The starting design is an 88-residue minibinder with one strand and four helices, set against a USP domain-containing protein from Fomitopsidaceae fungi. Its strand hydrogen-bonds between two target strands, while its helices cover neighboring, largely hydrophobic surface. All structures and binding effects here are model predictions, and experiments might show otherwise.

Target: MAFNVYQADNTKLGKNITVPTSQGQVDYQLVGVIYYGGHHFTCRIITPDGHIWMNDGRTMGGKCEYDGKVKVSEIDRLKSLGSRNMTVAVYLRVL

Starting design: MDVVLIDTRSPLYKALLEAVKKLVKESSEDSEERLRKVYRKLVRILREQNDNGDPIVYYAIARDILSLLAVREGLDFEEVLEKLAELL

Predicted structure:
């Protein structure tokens, strides 16, 4: 399927994940995290080189603030942004 | 949390990418309408696969997916975010 959505425990957040399919294992890379609370969305955008950019569309428009680089040892910090917990993790298939 | 897995080899992904590229290249009425069409299609697909969430979440997810495509294509993602915020 082009897009799959499923629920997972937030302990399953990772820089990369591997998903088994009937045709073998497929690797995915984390590219975004969405945070929601109080009827307000914020996000982290992760570029291919592993740098993280924060956006709050309500207060920042299209502007982003740099938020460091993705590090496996610090992956837990991506589970929240301020007072908002992670609601969605977005992964793209790695070819 | 919800996990969204995107197959970058799919026709839908390619259609989303082309719509974003066209909007950035030519901010025209036609490119805006094409983007809105793929955006609405994406929202519908996401909601059909997870019917437990707040519906407004899927609009935000779809918008962020379009922004992520701009990053992969090497576009100025802040410019893309600004345009999407105005259109959607």
């Amino acid at each position: 399927m082009a897009f799959n959505v499923y629920q997972a425990d937030n302990t399953k957040l990772g820089k990369n994940i591997t998903v088994p399919t009937s045709q073998g294992q497929v690797d995915y890379q984390l590219v975004g995290v969405i945070y929601y609370g109080g009827h307000h969305f914020t996000c982290r955008i992760i570029t291919p080189d592993g740098h993280i950019w924060m956006n709050d569309g309500r207060t920042m428009g299209g502007k982003c603030e740099y938020d460091g680089k993705v590090k496996v040892s610090e992956i837990d910090r991506l589970k929240s942004l301020g007072s908002r917990n992670m609601t969605v993790a977005v992964y793209l298939r790695v070819l | 949390m919800d996990v969204v897995l995107i197959d970058t080899r799919s026709p839908l992904y390619k259609a989303l990418l082309e719509a974003v590229k066209k909007l950035v290249k030519e901010s025209s009425e036609d490119s805006e309408e094409r983007l809105r069409k793929v955006y609405r299609k994406l929202v519908r697909i996401l909601r059909e696969q997870n019917d437990n969430g707040d519906p407004i979440v899927y609009y935000a997810i779809a918008r962020d997916i379009l922004s992520l495509l701009a990053v992969r294509e090497g576009l100025d993602f802040e410019e893309v975010l600004e345009k999407l915020a105005e259109l959607l």

Replacements are always in the binder, and the residues they contact belong to the target.

Problem: What happens with methionine in place of both Gln49 and Phe77, and aspartate in place of Glu78?

Solution: The mutant ranks level with the starting design. In helix 2, Met49 gives up hydrogen bonds to the backbone of target Phe3 and Val5 but touches target Met1. In helix 4, Met77 adds target Ile45, while the shorter Asp78 loses most contact. These changes may cancel.

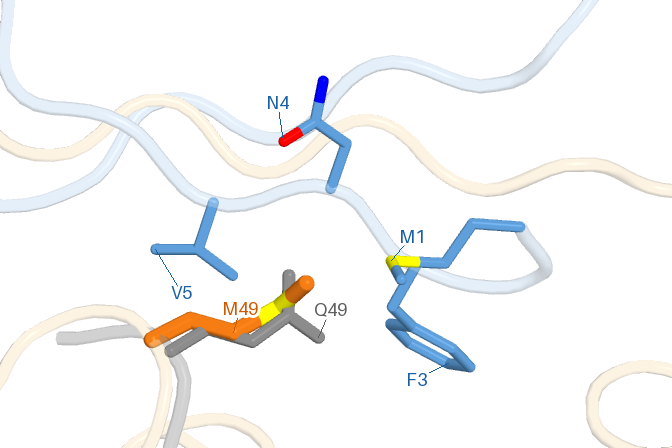
Methionine in place of Gln49 near target Met1, Phe3 and Val5, with the old side chain gray, the new orange and the target blue. Dashes in these pictures mark polar contacts in a single prediction; the text counts only contacts that most of the models share.

Problem: How about glutamine in place of Leu16, phenylalanine in place of Arg72 and tryptophan in place of Glu78?

Solution: Together they are predicted to diminish binding. Phe72, in helix 3, adds target Val31 and Pro48, but Trp78 loses the hydrogen bond to target Cys64, and Gln16 puts a polar group against target Phe3. Either could outweigh the added packing.

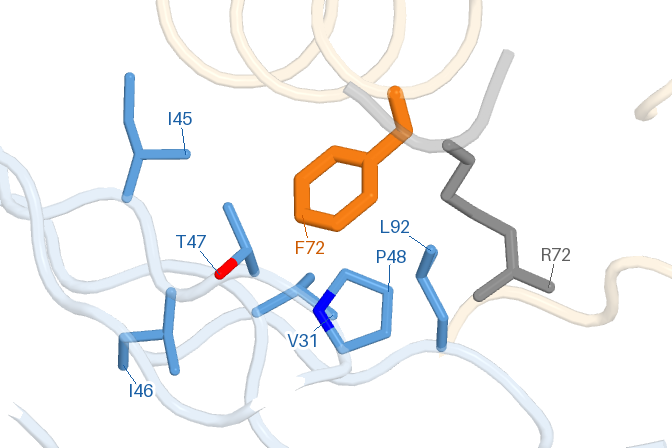
Phenylalanine in place of Arg72, near target Val31, Pro48 and Leu92.

Problem: What comes of leucine in place of Ile6 and phenylalanine in place of both Leu42 and Glu78?

Solution: This mutant ranks lower. On the strand, Leu6 loses target Leu92, and neighboring Asp7 loses its backbone bond to target Ala2. Phe42 still meets target Phe3, while Phe78 no longer hydrogen-bonds to target Cys64. Looser strand pairing may contribute.

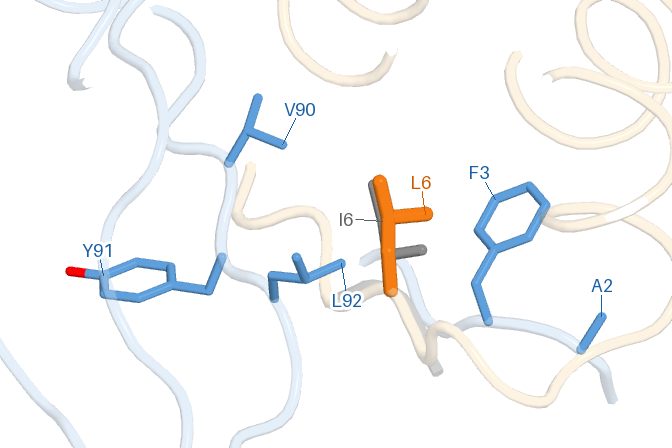
Leucine in place of Ile6, near target Phe3, Val90 and Leu92.

Problem: What follows from proline in place of Leu5 and isoleucine in place of Thr8?

Solution: A weaker binder is expected. Proline has no amide hydrogen to donate, and position 5 loses both its backbone bond to target Asn4 and its packing on Tyr91. That probably outweighs the wider contacts of Ile8 in the following loop.

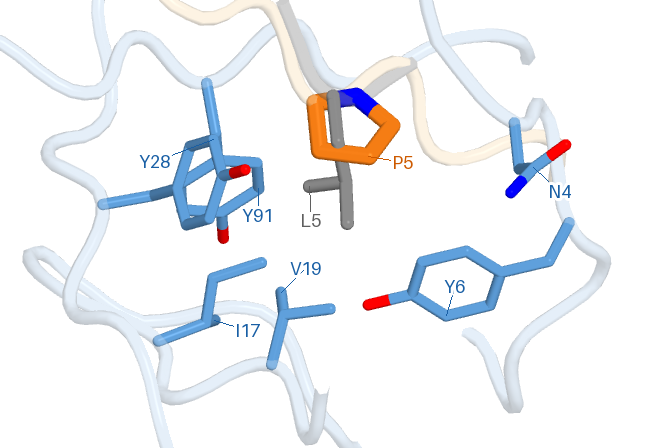
Proline in place of Leu5, near target Asn4, Tyr6 and Tyr91.

Problem: What does aspartate in place of Glu78 do alone?

Solution: Predicted binding is essentially unchanged. The shorter acid trades packing and a hydrogen bond along the target's Gly62 to Cys64 loop for a salt bridge with Lys63, apparently an even exchange.

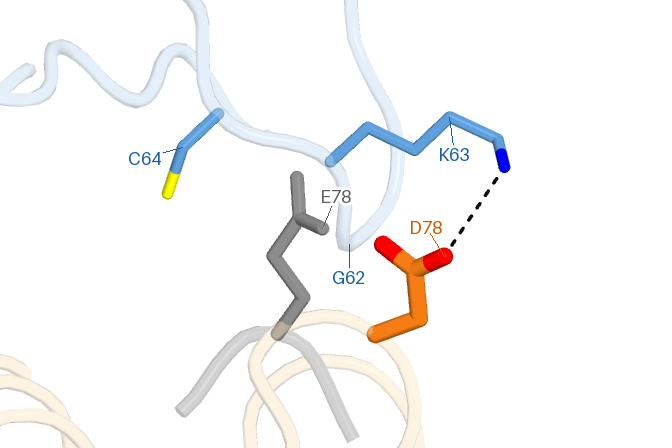
Aspartate in place of Glu78, near target Gly62, Lys63 and Cys64.

Problem: What about methionine in place of Val3, isoleucine in place of Leu12 and glutamine in place of Leu68?

Solution: The ranking holds about steady. Met3 keeps the strand pairing, and Ile12 still touches target Phe3. Gln68, in helix 3, sheds hydrophobic contacts with target Ile45 and Val90 but bonds to the backbone of Val31, which may compensate.

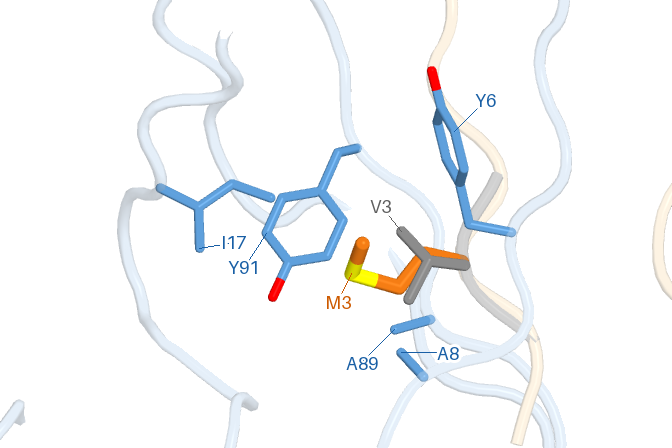
Methionine in place of Val3, near target Tyr6, Ala8 and Tyr91.

Problem: How does the design respond to glycine in place of Arg9 and methionine in place of Leu46?

Solution: By the model, it is about as likely to bind. Gly9 removes both packing and charge repulsion at target Arg93, while Met46 reaches target Val5. The loop arginine seems dispensable.

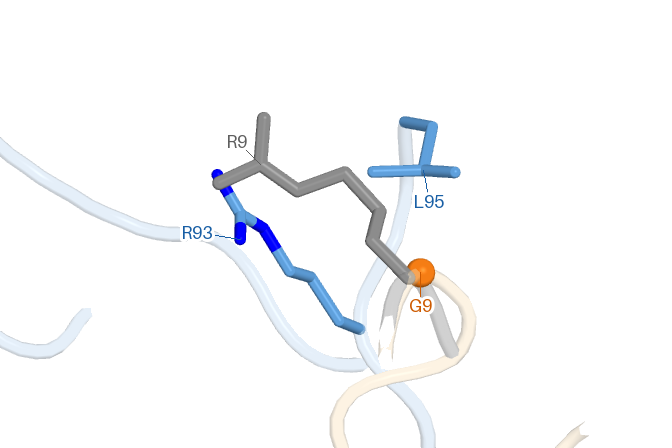
Glycine in place of Arg9, near target Arg93 and Leu95.

Problem: What happens with methionine in place of Asp7, valine in place of Arg9 and histidine in place of Glu82?

Solution: The mutant is far less likely to bind, by the model, which cannot place it reliably. Asp7 pairs with target Ala2 and forms a salt bridge with Arg93, and Glu82 bonds to target Gly62. Removing both acids may matter, but the new contacts are unknown.

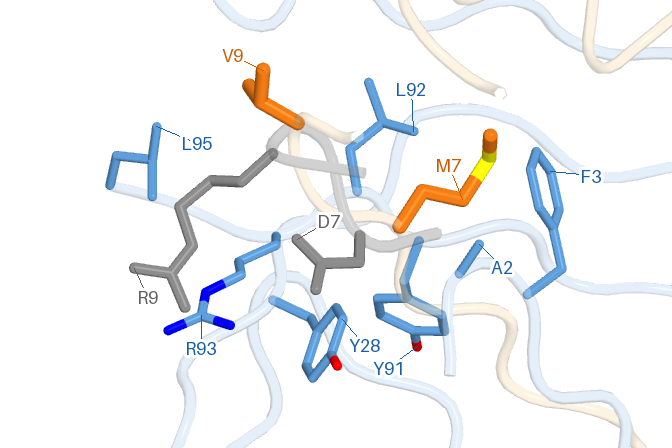
Methionine in place of Asp7 and valine in place of Arg9, laid onto the earlier pose near target Ala2 and Arg93.

Problem: What is the effect of histidine in place of Arg72?

Solution: It is predicted to boost binding, making this the best design so far. Arginine packs only on target Leu92, whereas histidine also meets Val31 and Pro48 and hydrogen-bonds to Gln29. A compact, polar ring seems to suit this mixed surface. Phenylalanine makes the same packing contacts, but its accompanying replacements prevent a direct comparison.

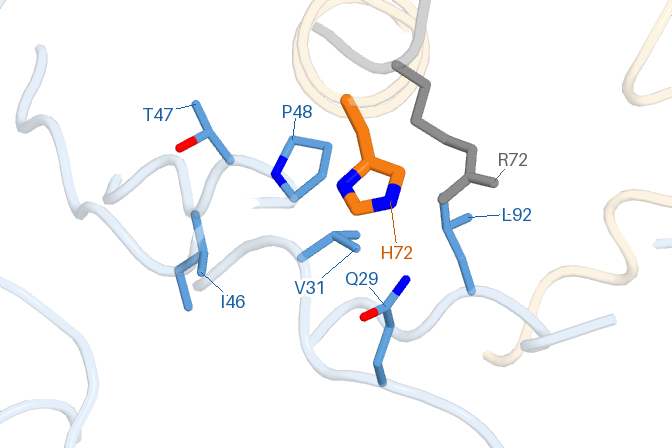
Histidine in place of Arg72, near target Gln29, Val31, Pro48 and Leu92.

Problem: With His72 kept, what about alanine in place of Leu16 and valine in place of Gln49?

Solution: Little change in binding is expected. Ala16 no longer reaches target Phe3, though binder Leu69 now does. Val49 exchanges hydrogen bonds for added packing on target Tyr6 and Gln7. Neither original side chain looks essential.

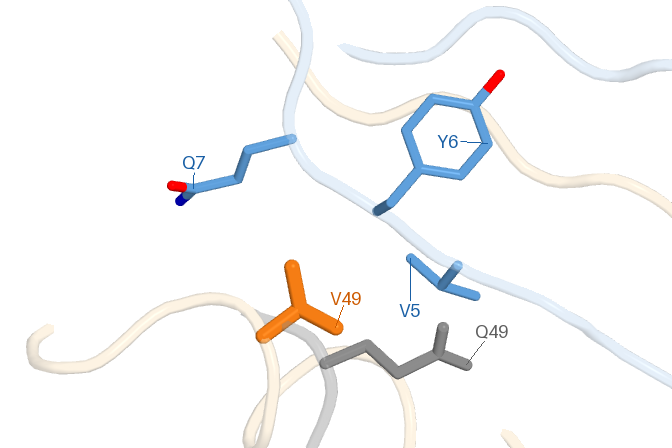
Valine in place of Gln49, near target Val5, Tyr6 and Gln7, with the old binder laid onto the new pose.

Problem: What comes of arginine in place of Ile6, leucine in place of Ile61 and methionine in place of Leu81?

Solution: Binding is predicted to diminish sharply. Arg6 keeps its backbone pairing but brings a charge beside target Phe3 and Leu92, a likely cost. Leu61 adds target Ile34, while Met81 only grazes the target's Asn55 and Gly62, which leucine packs against.

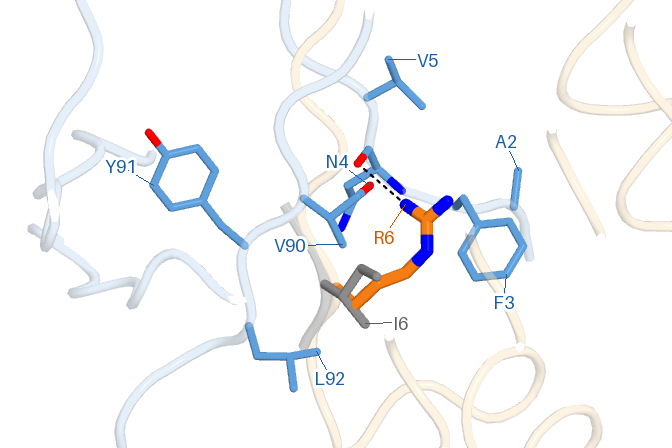
Arginine in place of Ile6, near target Phe3, Asn4 and Leu92.

Problem: How about tyrosine in place of Leu5, valine in place of Ile6 and isoleucine in place of Leu46?

Solution: This mutant ranks alongside the best design so far. Tyr5 adds target Ile17 and Val19, Val6 retains isoleucine's contacts, and Ile46 loses only a marginal one. The strand accepts these side chains, but the extra packing brings no net gain.

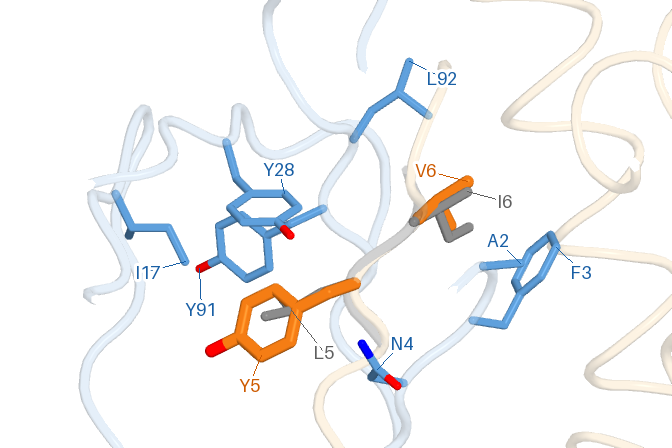
Tyrosine in place of Leu5 and valine in place of Ile6, near target Phe3, Ile17 and Tyr91.

Problem: What does tyrosine in place of Asp2 do?

Solution: It leaves predicted binding much the same. The ring adds packing on target Val5 and Gln7, and the backbone bonds to Thr87 and Ala89 persist. This position probably contributes mainly through its backbone.

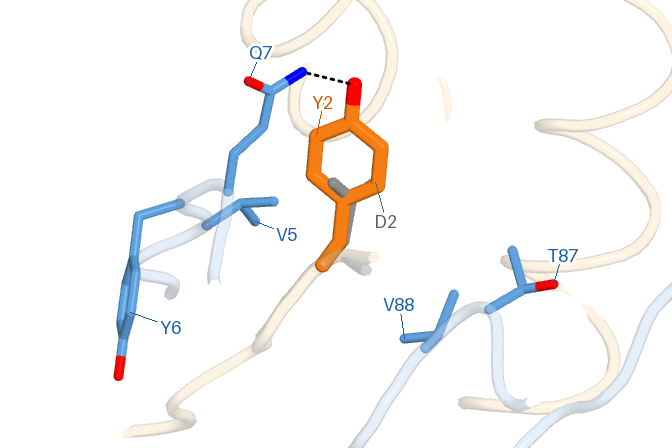
Tyrosine in place of Asp2, near target Val5, Gln7 and Thr87.

Problem: What follows from leucine in place of Met1, arginine in place of Leu42 and threonine in place of Ala60?

Solution: A much weaker binder is expected. Leu1 keeps most contacts, and Thr60 still touches target Phe41. Arg42 sets a charge against target Phe3, a plausible cause, although the three effects cannot be separated.

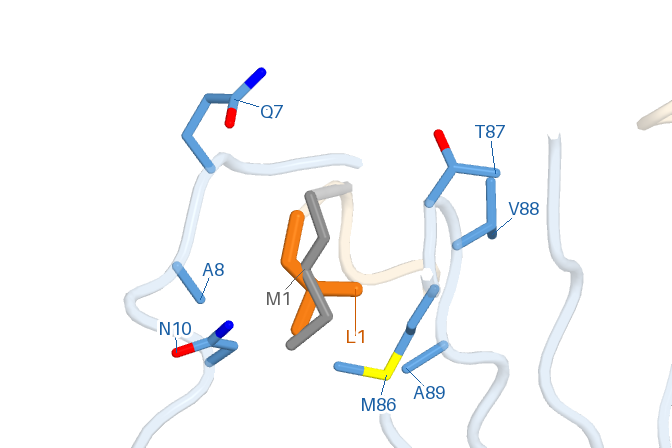
Leucine in place of Met1, near target Ala8, Met86 and Thr87.

Problem: What happens with serine in place of Met1 and glycine in place of Ala60?

Solution: The mutant ranks higher and becomes the best design so far. Ser1 keeps the backbone bond to target Ala8 with less packing, Gly60 nearly loses target Phe41, and binder Val57 gains target Tyr36. Smaller residues may let the binder settle differently, but the contacts do not clearly explain the gain.

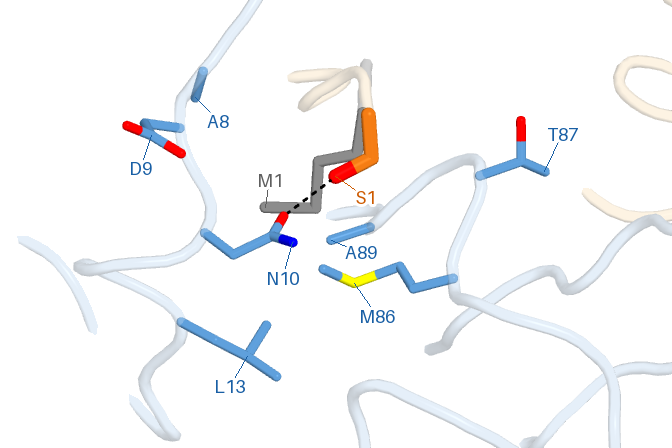
Serine in place of Met1, near target Ala8, Met86 and Thr87.

Problem: With Ser1 and Gly60 kept, what about isoleucine in place of Val3, threonine in place of Ile6 and tyrosine in place of Arg9?

Solution: This mutant ranks far lower. Ile3 and Thr6 retain the earlier contacts, and Tyr9 swaps repulsion at target Arg93 for packing on Leu95. Binder Thr8 loses a hydrogen bond, but the contacts leave so large a drop unexplained.

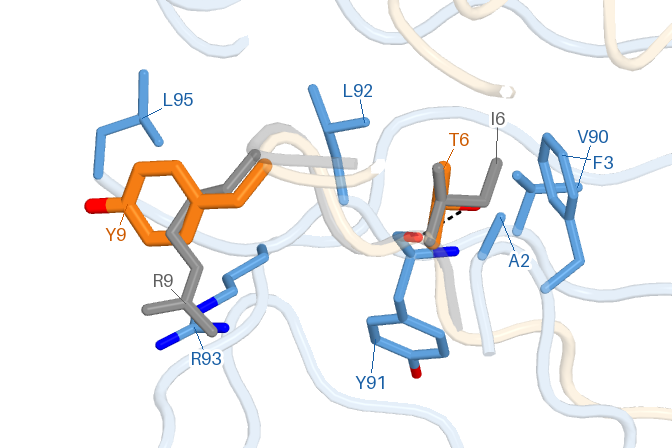
Threonine in place of Ile6 and tyrosine in place of Arg9, near target Phe3, Arg93 and Leu95.

Problem: What comes of valine in place of Ile6, lysine in place of Ser67 and asparagine in place of Ala85?

Solution: A stronger binder is expected, and all three carry forward. Val6 preserves the strand contacts. Lys67 in helix 3 and Asn85 in helix 4, at positions that previously lacked steady contact, both hydrogen-bond to target Asn55. Asn85 also bonds to the backbone of target Gly61. These polar links probably explain the gain, though neither is tested alone.

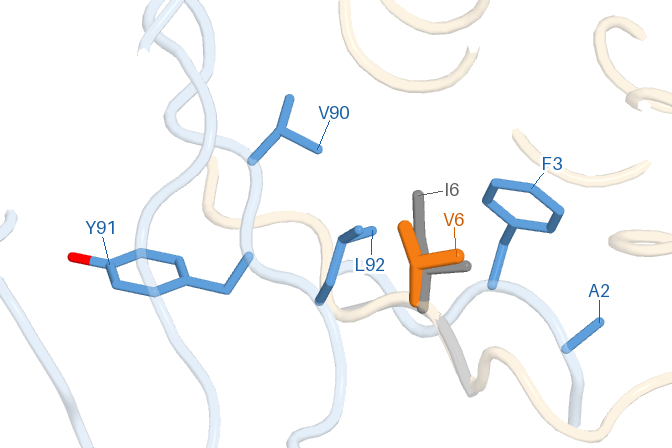
Valine in place of Ile6, near target Phe3 and Leu92.

Problem: How about glutamate in place of Leu5, serine in place of Asp7 and leucine in place of Ile45?

Solution: By the model, the mutant is less likely to bind. Glu5 loses the backbone bond to target Asn4 and the packing on Tyr6, Tyr28 and Tyr91, while Ser7 no longer pairs with target Ala2. Leu45 loses only faint contacts, so strand disruption is the likelier cause.

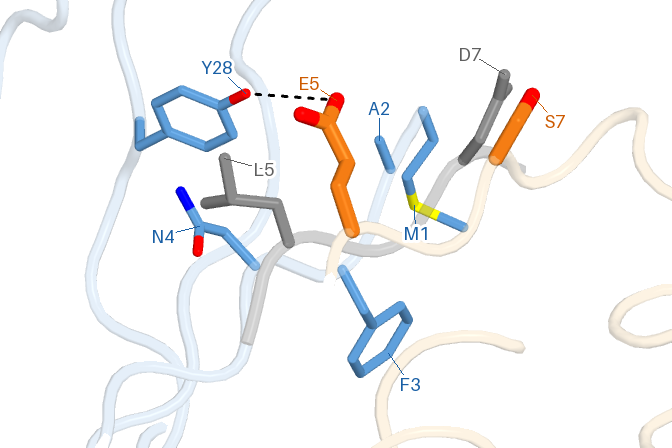
Glutamate in place of Leu5 and serine in place of Asp7, near target Ala2, Asn4 and Tyr28, with the old binder laid onto the new pose.

Problem: What is the effect of threonine in place of Val6 and alanine in place of Ile56?

Solution: The ranking hardly moves. Thr6, shaped like valine, keeps its contacts and adds a bond to the backbone of target Ala2, while Ala56 just brushes target Phe41. Binder Asp7 and His72 each lose a hydrogen bond. Threonine here is thus unlikely to explain the earlier steep drop alone.

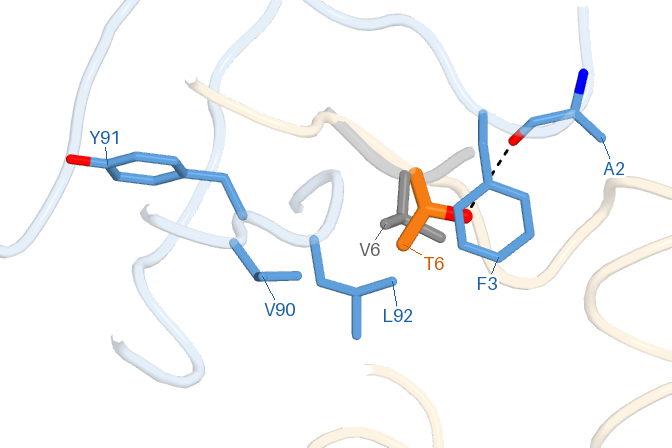
Threonine in place of Val6, near target Ala2, Phe3 and Leu92.

The best design overall carries Ser1, Val6, Gly60, Lys67, His72 and Asn85. It ranks far higher than the start, with a confidently predicted interface.

Final design: SDVVLVDTRSPLYKALLEAVKKLVKESSEDSEERLRKVYRKLVRILREQNDNGDPIVYYGIARDILKLLAVHEGLDFEEVLEKLNELL

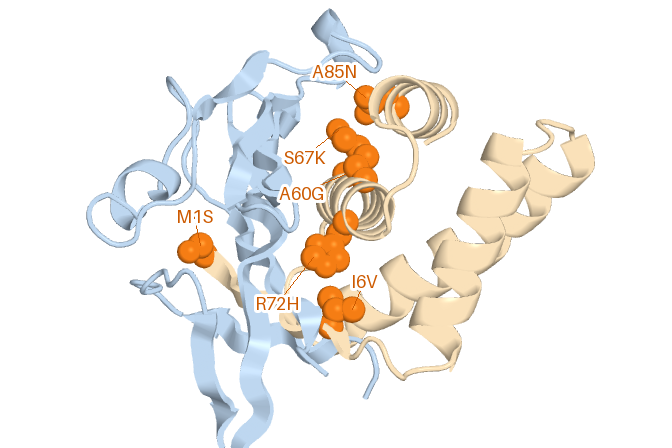
The final complex, with the target pale blue, the binder pale orange and the changed side chains as orange spheres.

The predictions favor a binder whose first seven residues form an unbroken strand, paired with target Ala2 to Ala8 on one side and Thr87 to Arg93 on the other. Position 5 suits leucine or tyrosine against the target's tyrosines, and position 6 suits isoleucine, valine or possibly threonine beside target Phe3 and Leu92. Leu42 also covers target Phe3, while Leu68, Phe77 and Leu81 supply hydrophobic packing from the later helices.

They also favor histidine at 72, lysine at 67 together with asparagine at 85 around target Asn55, and the small pair Ser1 and Gly60. Best avoided, though seen only in combinations, are proline or glutamate at 5, arginine at 6 or 42, aromatic residues at 78 and replacement of Asp7. Extra packing alone does not reliably improve predicted binding.